# Exploring substitutions in a nanobody against a STAS-like protein

The target is a STAS-like domain-containing protein from an unclassified Clostridium.

Target sequence: MENEIKLFDVISSNNAETPTQGDLAYNEILPIIRDFLVKEKRFYINFENINNITTAFLNNSIGKLFFELDGKKLEELMAFRGFVNQSQVKTLRHSIANAISLSRVNYKKVSN

Starting nanobody, numbered sequentially rather than by an antibody scheme: EVQLVESGGGLVQAGGSLRLSCVASGIGANLNDMAWYRQPPGNERDWVATIFYGVETYADSVKGRFTVSRDNAKNTLYLQMNSLEPEDTATYYCWDVSKKIWGQGTLVTVSS

Predicted complex (target, then binder):
Amino acid sequence: MENEIKLFDVISSNNAETPTQGDLAYNEILPIIRDFLVKEKRFYINFENINNITTAFLNNSIGKLFFELDGKKLEELMAFRGFVNQSQVKTLRHSIANAISLSRVNYKKVSN
Amino acid sequence: EVQLVESGGGLVQAGGSLRLSCVASGIGANLNDMAWYRQPPGNERDWVATIFYGVETYADSVKGRFTVSRDNAKNTLYLQMNSLEPEDTATYYCWDVSKKIWGQGTLVTVSS
């Protein structure tokens, strides 16, 4: 689709494994996603060609978006594509759930 | 406070089609992480399909025949069921994965 961020192009790697990769990806995608949210445009983050994905990477790349941007707009406008199996989807689900929980509450407790 | 109400079940001939609906209501309702389950008579609930921020995943037994989708404007989750078989007979439930809320179920009976 026209409004798409290809993660492979952002990190230049088939493996999305480290917090450092996550921080670098976050820095690259944040201004792009901010612009989509301001313009109220739906967009996809495409994981095609990414073979390995960890929670460490996702927390520092996708999860951090919920701390910086309007979480309600992210939930409305952001979508994903290009996963090769359910395990990758489950890993992303956990990272997003944690980010939403932590971004909405004081920092007394990390849950889920 | 979030409530899920399924509809669209009924009696259908083998080879036929049905579309199930699940309307989400209440404060905090959204369709970003939803699933369909089914409970055949005398059996436990089996996972059918999940949609997570646009990523669809399916049980092997329904791939190619069932499609999960959502209409965010109507706050409604759909399950399009094609090429129905008698073994598809079950009570179908929608499930909000993140909030852990079940709907009441809608019965689908597929006759030969």

All structures and binding outcomes described here come from computation, and none has been measured.

## Design 1

The substitutions p.Asn32Tyr/p.Gly54Met/p.Val97Tyr are predicted to diminish binding sharply relative to the starting nanobody. In the starting binder, Asn32 in CDR1 hydrogen-bonds to the backbone of target Glu75. Gly54 in CDR2 grazes target Phe80, and Val97 in CDR3 grazes target Arg93.

The variant cannot be placed reliably on the target, so its contacts are unknown. All three residues grow, which may crowd the interface. The starting nanobody remains the running best.

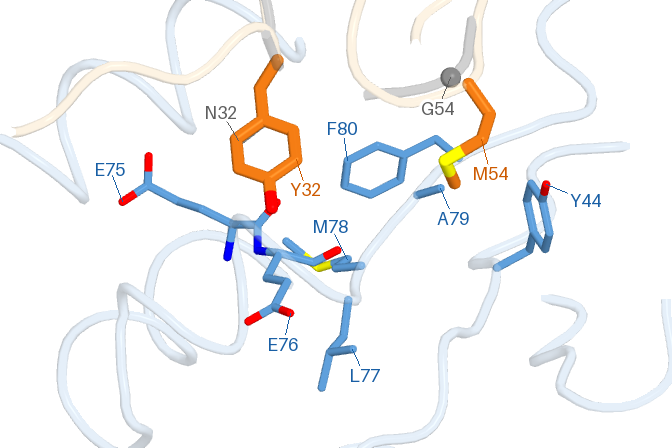
The substitutions p.Asn32Tyr/p.Gly54Met are laid onto the starting pose, with old side chains in gray, new ones in orange and target residues, including Tyr44, Glu75 and Phe80, in blue. In every panel, a dashed line is a polar contact in that particular model; a bond that most other predictions lack is treated as absent in the text.

## Design 2

With p.Tyr53Met/p.Gly54Ile, predicted affinity is much lower. The binder's original Tyr53, in CDR2, rests against target Glu75, Phe80 and Ile96, and its backbone hydrogen-bonds to that of Phe80.

No dependable complex emerges for the variant. Flexible methionine may be a poor replacement for a flat ring, or branched isoleucine may restrict the loop where glycine leaves it free. Neither substitution is kept.

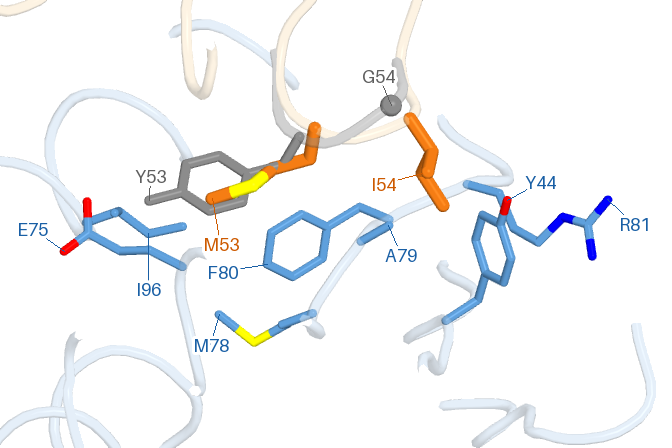
The substitutions p.Tyr53Met/p.Gly54Ile are overlaid on the earlier pose beside target Glu75, Phe80 and Ile96.

## Design 3

The pair p.Tyr53Phe/p.Val55Ala is predicted to boost binding greatly. Without its hydroxyl, binder residue 53 keeps the backbone hydrogen bond and its contacts with target Glu75 and Phe80, while trading Ile96 for Met78 and Ile100. Binder residue 55 stays against target Phe83 and exchanges Phe80 for Val89.

Nearby binder residues gain contacts too: Phe52 reaches target Ala97, Thr57 meets target Val89, and the Tyr58 backbone hydrogen-bonds to target Gln86. A plausible reading is that trimming these side chains lets CDR2 settle more snugly on a largely nonpolar surface, although their contributions cannot be separated. This design becomes the running best.

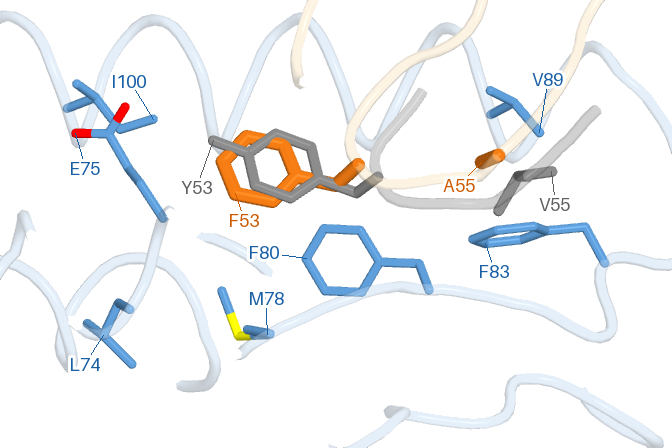
The substitutions p.Tyr53Phe/p.Val55Ala appear with target Met78, Phe80, Phe83, Val89 and Ile100.

## Design 4

For p.Gly54Phe/p.Glu56Asn, the predicted effect is strongly negative. The binder's new Phe54 lies against target Arg42 and Ala79, while Asn56 gives up the glutamate's faint contact with target Gln86 and Val89.

Binder Phe52 picks up target Phe83 and Val89 but loses Ala97. Phe53 also separates from target Ile100, and Ala55 from target Val89. The added ring may make its own contacts at the expense of its neighbors' fit. The running best stands.

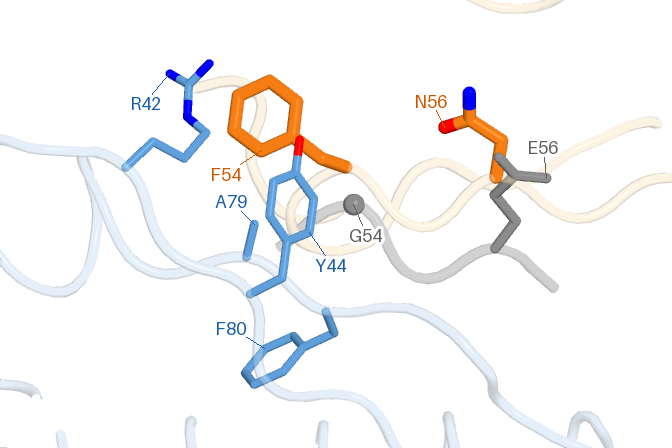
The substitutions p.Gly54Phe/p.Glu56Asn are shown with target Arg42, Tyr44, Ala79 and Phe80.

## Design 5

A nanobody carrying p.Thr57Gln/p.Tyr58Leu is predicted to bind worse. Binder Gln57 touches target Gln86 and Val89 just as threonine does. Leu58 preserves the hydrogen bond to target Gln86, as is reasonable for a bond made by the backbone.

The visible loss lies elsewhere, between binder Phe52 and target Ala97, so the contacts at the substituted positions do not explain the result. The pair is dropped.

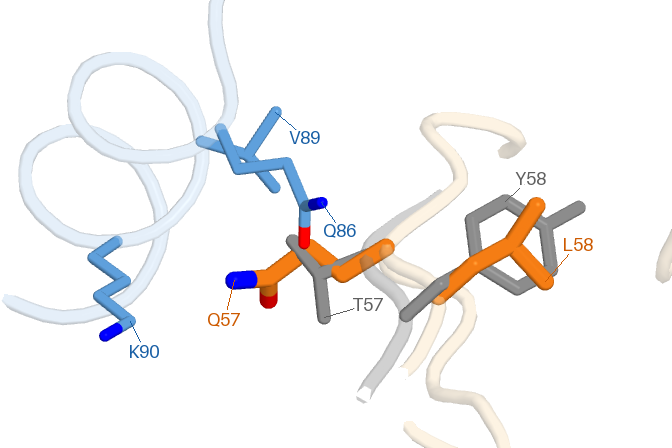
The substitutions p.Thr57Gln/p.Tyr58Leu are drawn beside target Gln86, Val89 and Lys90.

## Design 6

Predicted affinity is far lower after p.Phe52His/p.Gly54Ser. In the running best, binder Phe52 nestles among target Phe80 and the helix residues Leu92, Arg93, Ile96 and Ala97.

The variant has no trustworthy binding orientation. Histidine is smaller and more polar than phenylalanine and probably suits this mostly hydrophobic patch less well, though the serine may contribute. The running best is unchanged.

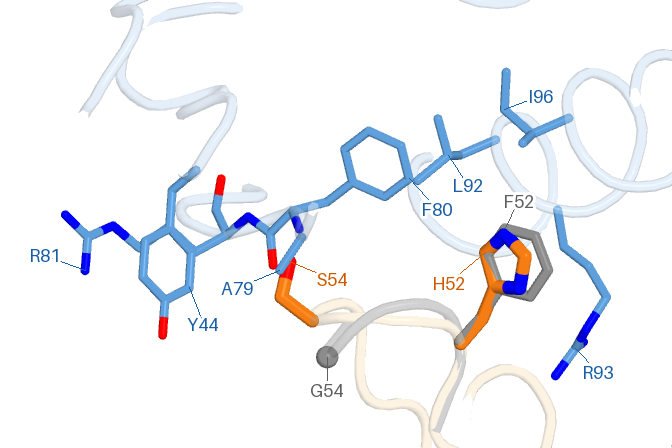
The substitutions p.Phe52His/p.Gly54Ser are superimposed on the earlier pose with target Phe80, Leu92, Arg93 and Ile96.

## Design 7

Together, p.Phe52Tyr/p.Ala55Gly are predicted to diminish binding greatly. Binder Tyr52 retains target Phe80, Leu92 and Arg93 but loses Ile96 and Ala97. Gly55, lacking alanine's methyl group, leaves target Phe83 and Val89 and only brushes Ala79 and Phe80.

The nanobody also shifts. Its Asn32 loses the hydrogen bond to target Glu75, Phe53 loses target Ile100, and Thr57 loses target Val89. A poorly accommodated hydroxyl, a missing methyl group or both could unseat the loop. Neither substitution goes forward.

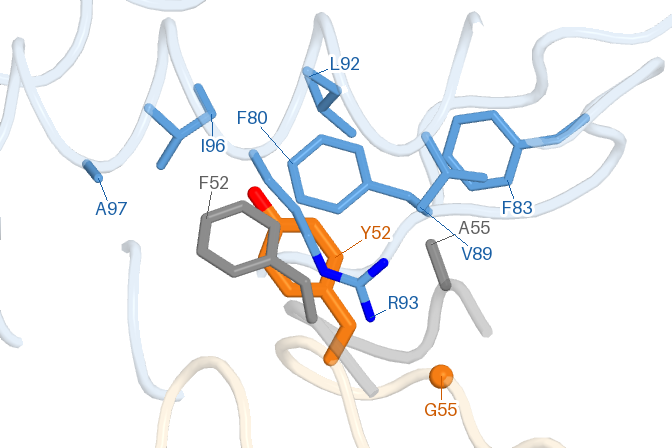
The substitutions p.Phe52Tyr/p.Ala55Gly appear among target Phe80, Phe83, Val89, Leu92 and Ile96.

## Design 8

The predicted effect of p.Thr50Val/p.Phe53Tyr is large and negative. Binder residue 50 only skims target Arg93, whether it is threonine or valine. Restoring Tyr53 exchanges target Met78 and Ile100 for Ile96, and binder Phe52 loses target Ala97.

This reverses part of the rearrangement in design 3, suggesting that the hydroxyl interferes with how the ring seats. An effect of Val50 cannot be excluded. The running best holds.

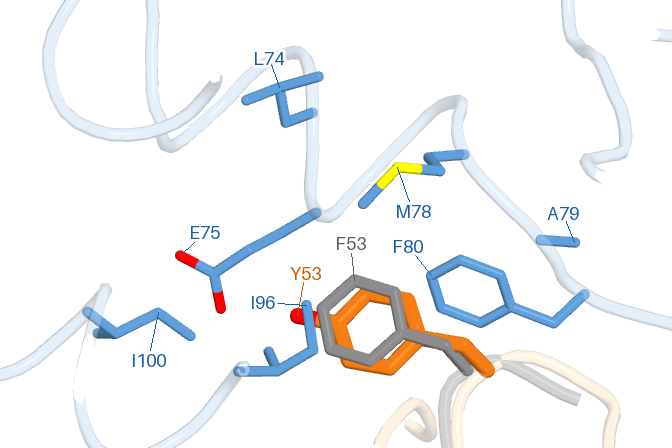
The substitution p.Phe53Tyr is shown with target Glu75, Met78, Phe80, Ile96 and Ile100.

## Design 9

With p.Asn32Asp/p.Gly54Ser/p.Tyr58Leu, the nanobody is predicted to bind much worse. Beforehand, binder Asn32 bonds to the backbone of target Glu75, and the Tyr58 backbone bonds to target Gln86. Afterward, the placement is too uncertain to assign contacts.

Aspartate lacks asparagine's hydrogen-bond donor and would bring negative charge near target Glu75. That is only one candidate explanation, since Ser54 and Leu58 also occur in earlier unfavorable designs. All three are discarded.

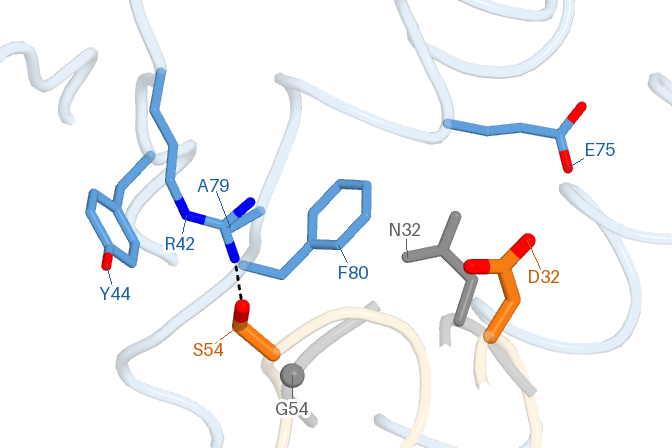
The substitutions p.Asn32Asp/p.Gly54Ser are pictured with target Arg42, Tyr44, Glu75 and Phe80.

## Design 10

The combination p.Phe52Ile/p.Phe53Leu/p.Thr57Asp gives much lower predicted affinity. It removes the binder rings that cover target Phe80 and the helix face from Leu92 to Ile100. It also puts a charge where binder Thr57 meets target Gln86 and Val89.

No reliable arrangement is found. Aliphatic side chains may fail to reproduce the rings' shape despite being hydrophobic, and aspartate may be costly beside a valine. The running best stays.

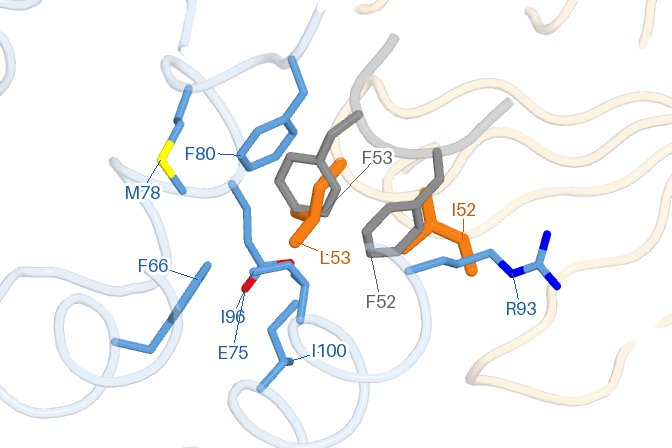
The substitutions p.Phe52Ile/p.Phe53Leu are drawn with target Met78, Phe80, Arg93, Ile96 and Ile100.

## Design 11

Introducing p.Leu31Thr/p.Gly54Asp is predicted to boost binding. Where binder Gly54 only grazes target Phe80, Asp54 forms a salt bridge with target Arg42, hydrogen-bonds to Tyr44 and lies against Tyr44 and Ala79. Binder residue 31 has no persistent target contact before or after.

The binder's framework Arg70 now sits near target Arg42, a potentially repulsive pairing that the aspartate may help offset. The new polar contacts make Asp54 the likelier source of the gain, but it is not tested alone. Both substitutions enter the new running best.

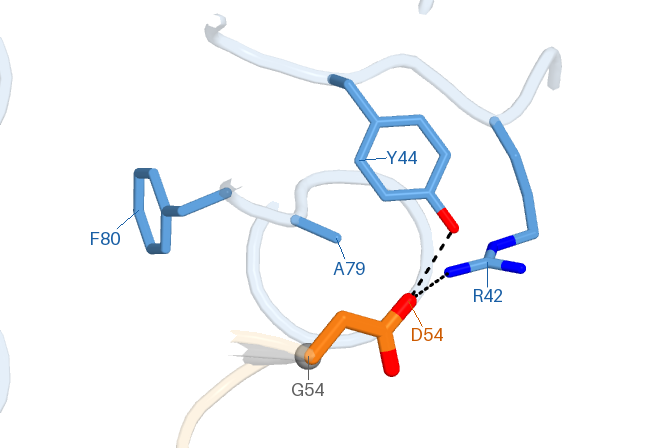
The substitution p.Gly54Asp appears with target Arg42, Tyr44, Ala79 and Phe80.

## Design 12

The pair p.Phe53Tyr/p.Asp54Ser has a strongly negative predicted effect. Binder Tyr53 keeps its backbone hydrogen bond but loses target Ile100. Short, neutral Ser54 makes neither the salt bridge to target Arg42 nor the hydrogen bond to Tyr44.

Binder Asp33 gains packing against target Arg93, and Phe52 trades target Ala97 for Phe80 and Val89, while Ala55 and Thr57 both lose target Val89. The additions apparently cannot make up for the losses, and the design is set aside.

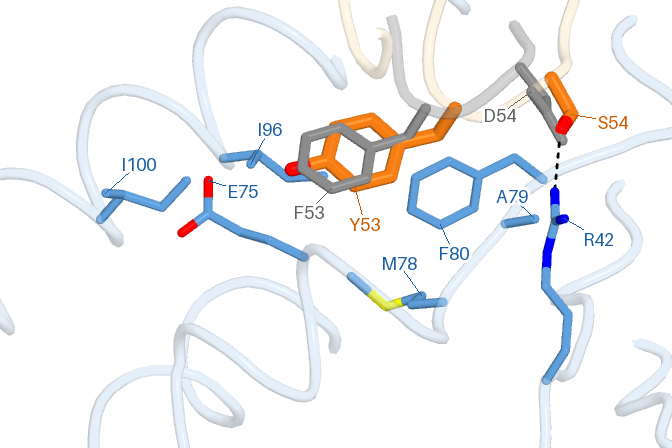
The substitutions p.Phe53Tyr/p.Asp54Ser are shown beside target Arg42, Glu75, Phe80 and Ile100.

## Design 13

After p.Phe53Leu/p.Ala55Val, the nanobody is predicted to bind far worse. Binder Leu53 maintains both packing and the backbone bond with target Phe80, but no longer reaches Glu75 or Ile100. Val55 adds target Phe80 to its contacts with Phe83 and Val89, and binder Asn32 gains a hydrogen bond to target Glu75.

Leucine may leave part of the ring's space unfilled, a cost that extra contacts nearby do not seem to repay. Valine's share is unresolved, and neither is retained.

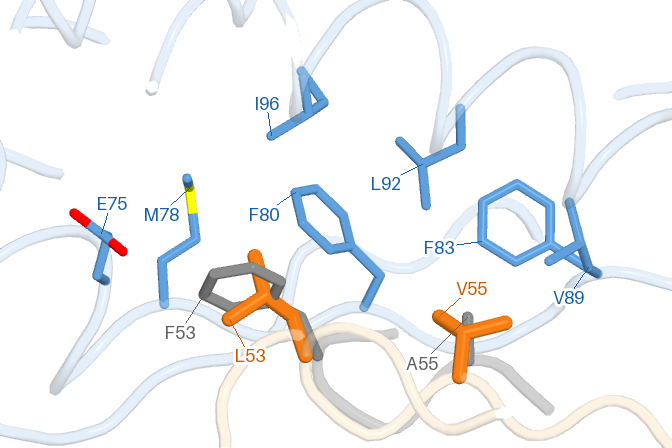
The substitutions p.Phe53Leu/p.Ala55Val are pictured among target Glu75, Phe80, Phe83 and Val89.

## Design 14

The substitutions p.Asp33Tyr/p.Phe53Tyr/p.Glu56Gln are predicted to diminish binding severely. In the running best, binder Asp33 forms a salt bridge with target Arg93, whereas Glu56 scarcely reaches target Gln86 and Val89.

The variant's position on the target is uncertain. Neutral Tyr33 cannot supply a salt bridge, but Tyr53 accompanies other large setbacks, so the value of that bridge cannot be read from this result. The running best is kept.

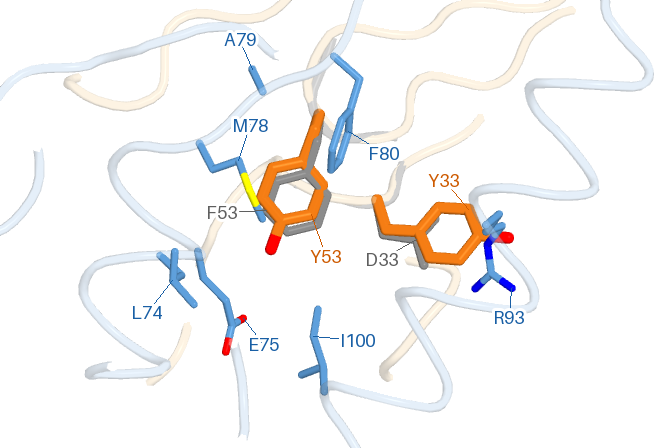
The substitutions p.Asp33Tyr/p.Phe53Tyr are laid onto the earlier pose near target Glu75, Phe80, Arg93 and Ile100.

## Design 15

For p.Phe53Val/p.Asp54Phe, predicted affinity is much lower. Valine is probably too short to span target Glu75, Phe80 and Ile100 as binder Phe53 does. Phenylalanine at binder position 54 cannot reproduce aspartate's polar bonds to target Arg42 and Tyr44.

These remain chemical inferences, because the variant yields no convincing complex. Both substitutions are left behind.

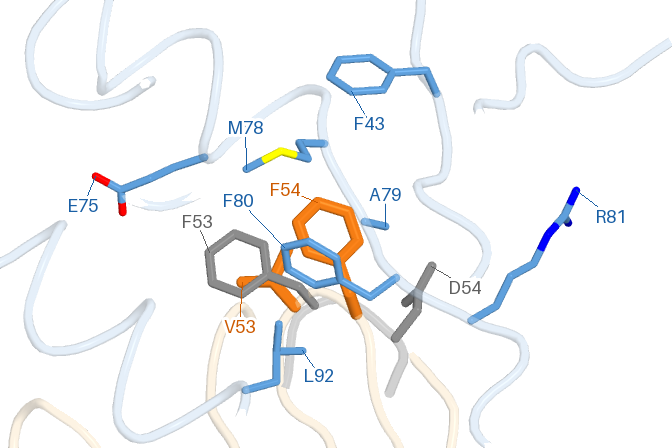
The substitutions p.Phe53Val/p.Asp54Phe are overlaid on the earlier pose with target Glu75, Met78, Ala79 and Phe80.

## Design 16

The predicted effect of p.Thr57Tyr/p.Val97Phe/p.Ser98Ala is positive. Binder Tyr57 keeps threonine's contacts with target Gln86 and Val89 and extends along the helix to Lys90 and Arg93. In CDR3, Phe97 rests on target Arg93, as Val97 does in the running best, and Ala98 gives up serine's marginal contact with it. Binder Phe52 also gains target Phe80.

Lysine and arginine have long hydrocarbon stems against which an aromatic ring can lie, so broader coverage of the helix may explain the gain. No single substitution can be credited, and all three pass into the new running best.

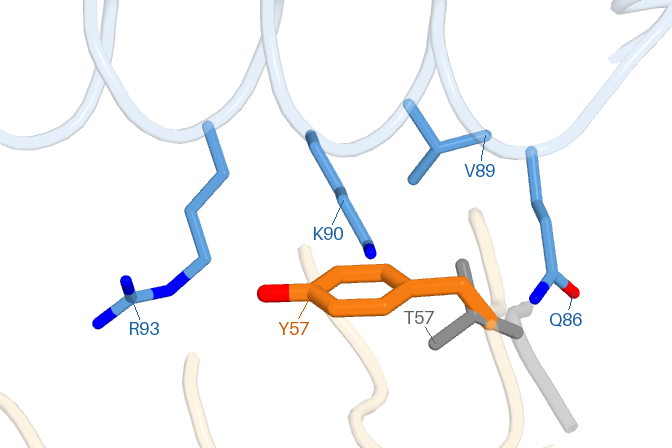
The substitution p.Thr57Tyr is drawn with target Gln86, Val89, Lys90 and Arg93.

## Design 17

A variant with p.Phe52Leu/p.Ala55Val is predicted to bind much worse. Before the change, binder Phe52 contacts target Phe80, Leu92, Arg93, Ile96 and Ala97, while Ala55 fits against target Phe83 and Val89.

No binding geometry can be assigned with confidence afterward. Replacing the broad ring while enlarging the small side chain may spoil the loop's match to the surface. The running best does not change.

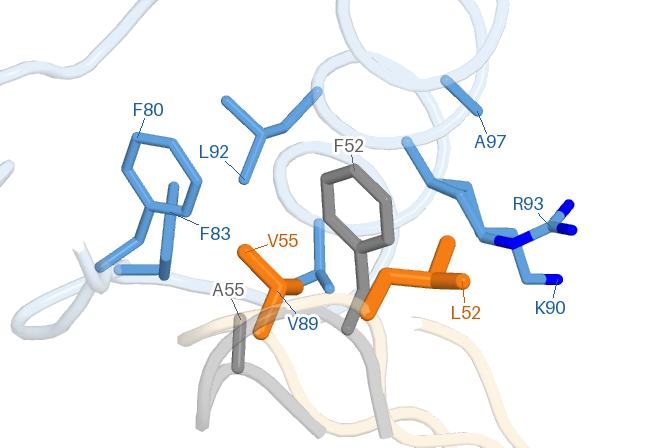
The substitutions p.Phe52Leu/p.Ala55Val are superimposed on the earlier pose with target Phe80, Phe83, Val89, Leu92 and Arg93.

## Design 18

The pair p.Asn32Lys/p.Phe52Glu is predicted to diminish binding greatly. Long, flexible lysine replaces the binder asparagine that bonds to the backbone of target Glu75. Glutamate replaces the ring lying among target Phe80, Leu92 and Ile96.

The variant has no dependable placement. Burying a carboxylate in that patch would probably be costly, even with target Arg93 nearby, and lysine may not preserve the hydrogen bond. Neither is adopted.

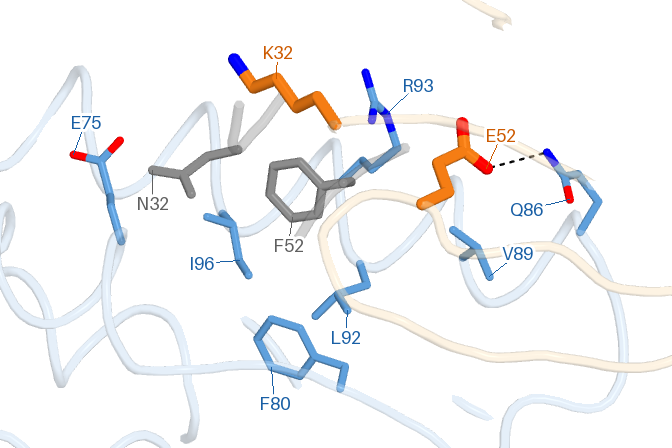
The substitutions p.Asn32Lys/p.Phe52Glu appear with target Glu75, Phe80, Leu92, Arg93 and Ile96.

## The overall best

Design 16 is the overall best, with much higher predicted affinity than the starting nanobody. It carries p.Leu31Thr/p.Tyr53Phe/p.Gly54Asp/p.Val55Ala/p.Thr57Tyr/p.Val97Phe/p.Ser98Ala, accumulated in designs 3, 11 and 16.

Final sequence: EVQLVESGGGLVQAGGSLRLSCVASGIGANTNDMAWYRQPPGNERDWVATIFFDAEYYADSVKGRFTVSRDNAKNTLYLQMNSLEPEDTATYYCWDFAKKIWGQGTLVTVSS

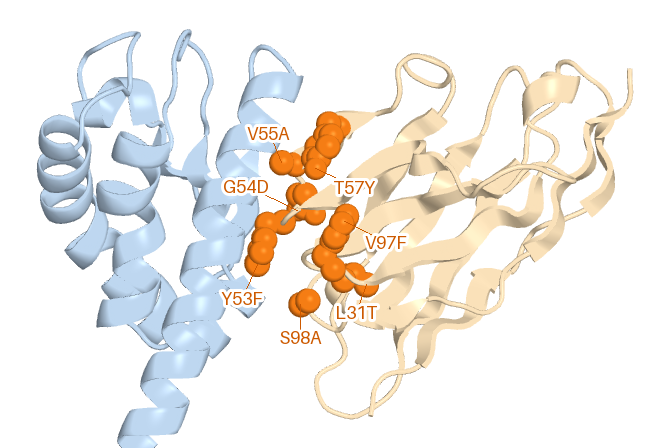
The whole final complex is shown with the target in pale blue, the binder in pale orange and the side chains that differ from the start as orange spheres.

## What this target wants from a binder

The predictions favor an interface carried by CDR2, with phenylalanine at binder positions 52 and 53. These rings cover target Phe80 and the neighboring helix, while the backbone of residue 53 bonds to that of Phe80. Next to them, the favored binder has aspartate at 54 for target Arg42 and Tyr44, a small alanine at 55 for target Phe83 and Val89, and tyrosine at 57 along the helix from target Gln86 to Arg93.

Around this core, the modelled binder uses Asn32 to bond to the backbone of target Glu75 and the backbone of residue 58 to bond to target Gln86. Its acidic Asp33 and hydrophobic Phe97 both engage target Arg93.

The predictions disfavor designs that put hydroxylated, polar, charged or aliphatic residues at binder position 52, or tyrosine or aliphatic residues at 53. They also disfavor those with serine or bulky hydrophobic residues at 54, glycine or valine at 55, or replacements for Asn32 and Asp33. Because every design changes several residues at once, these preferences are inferred from combinations.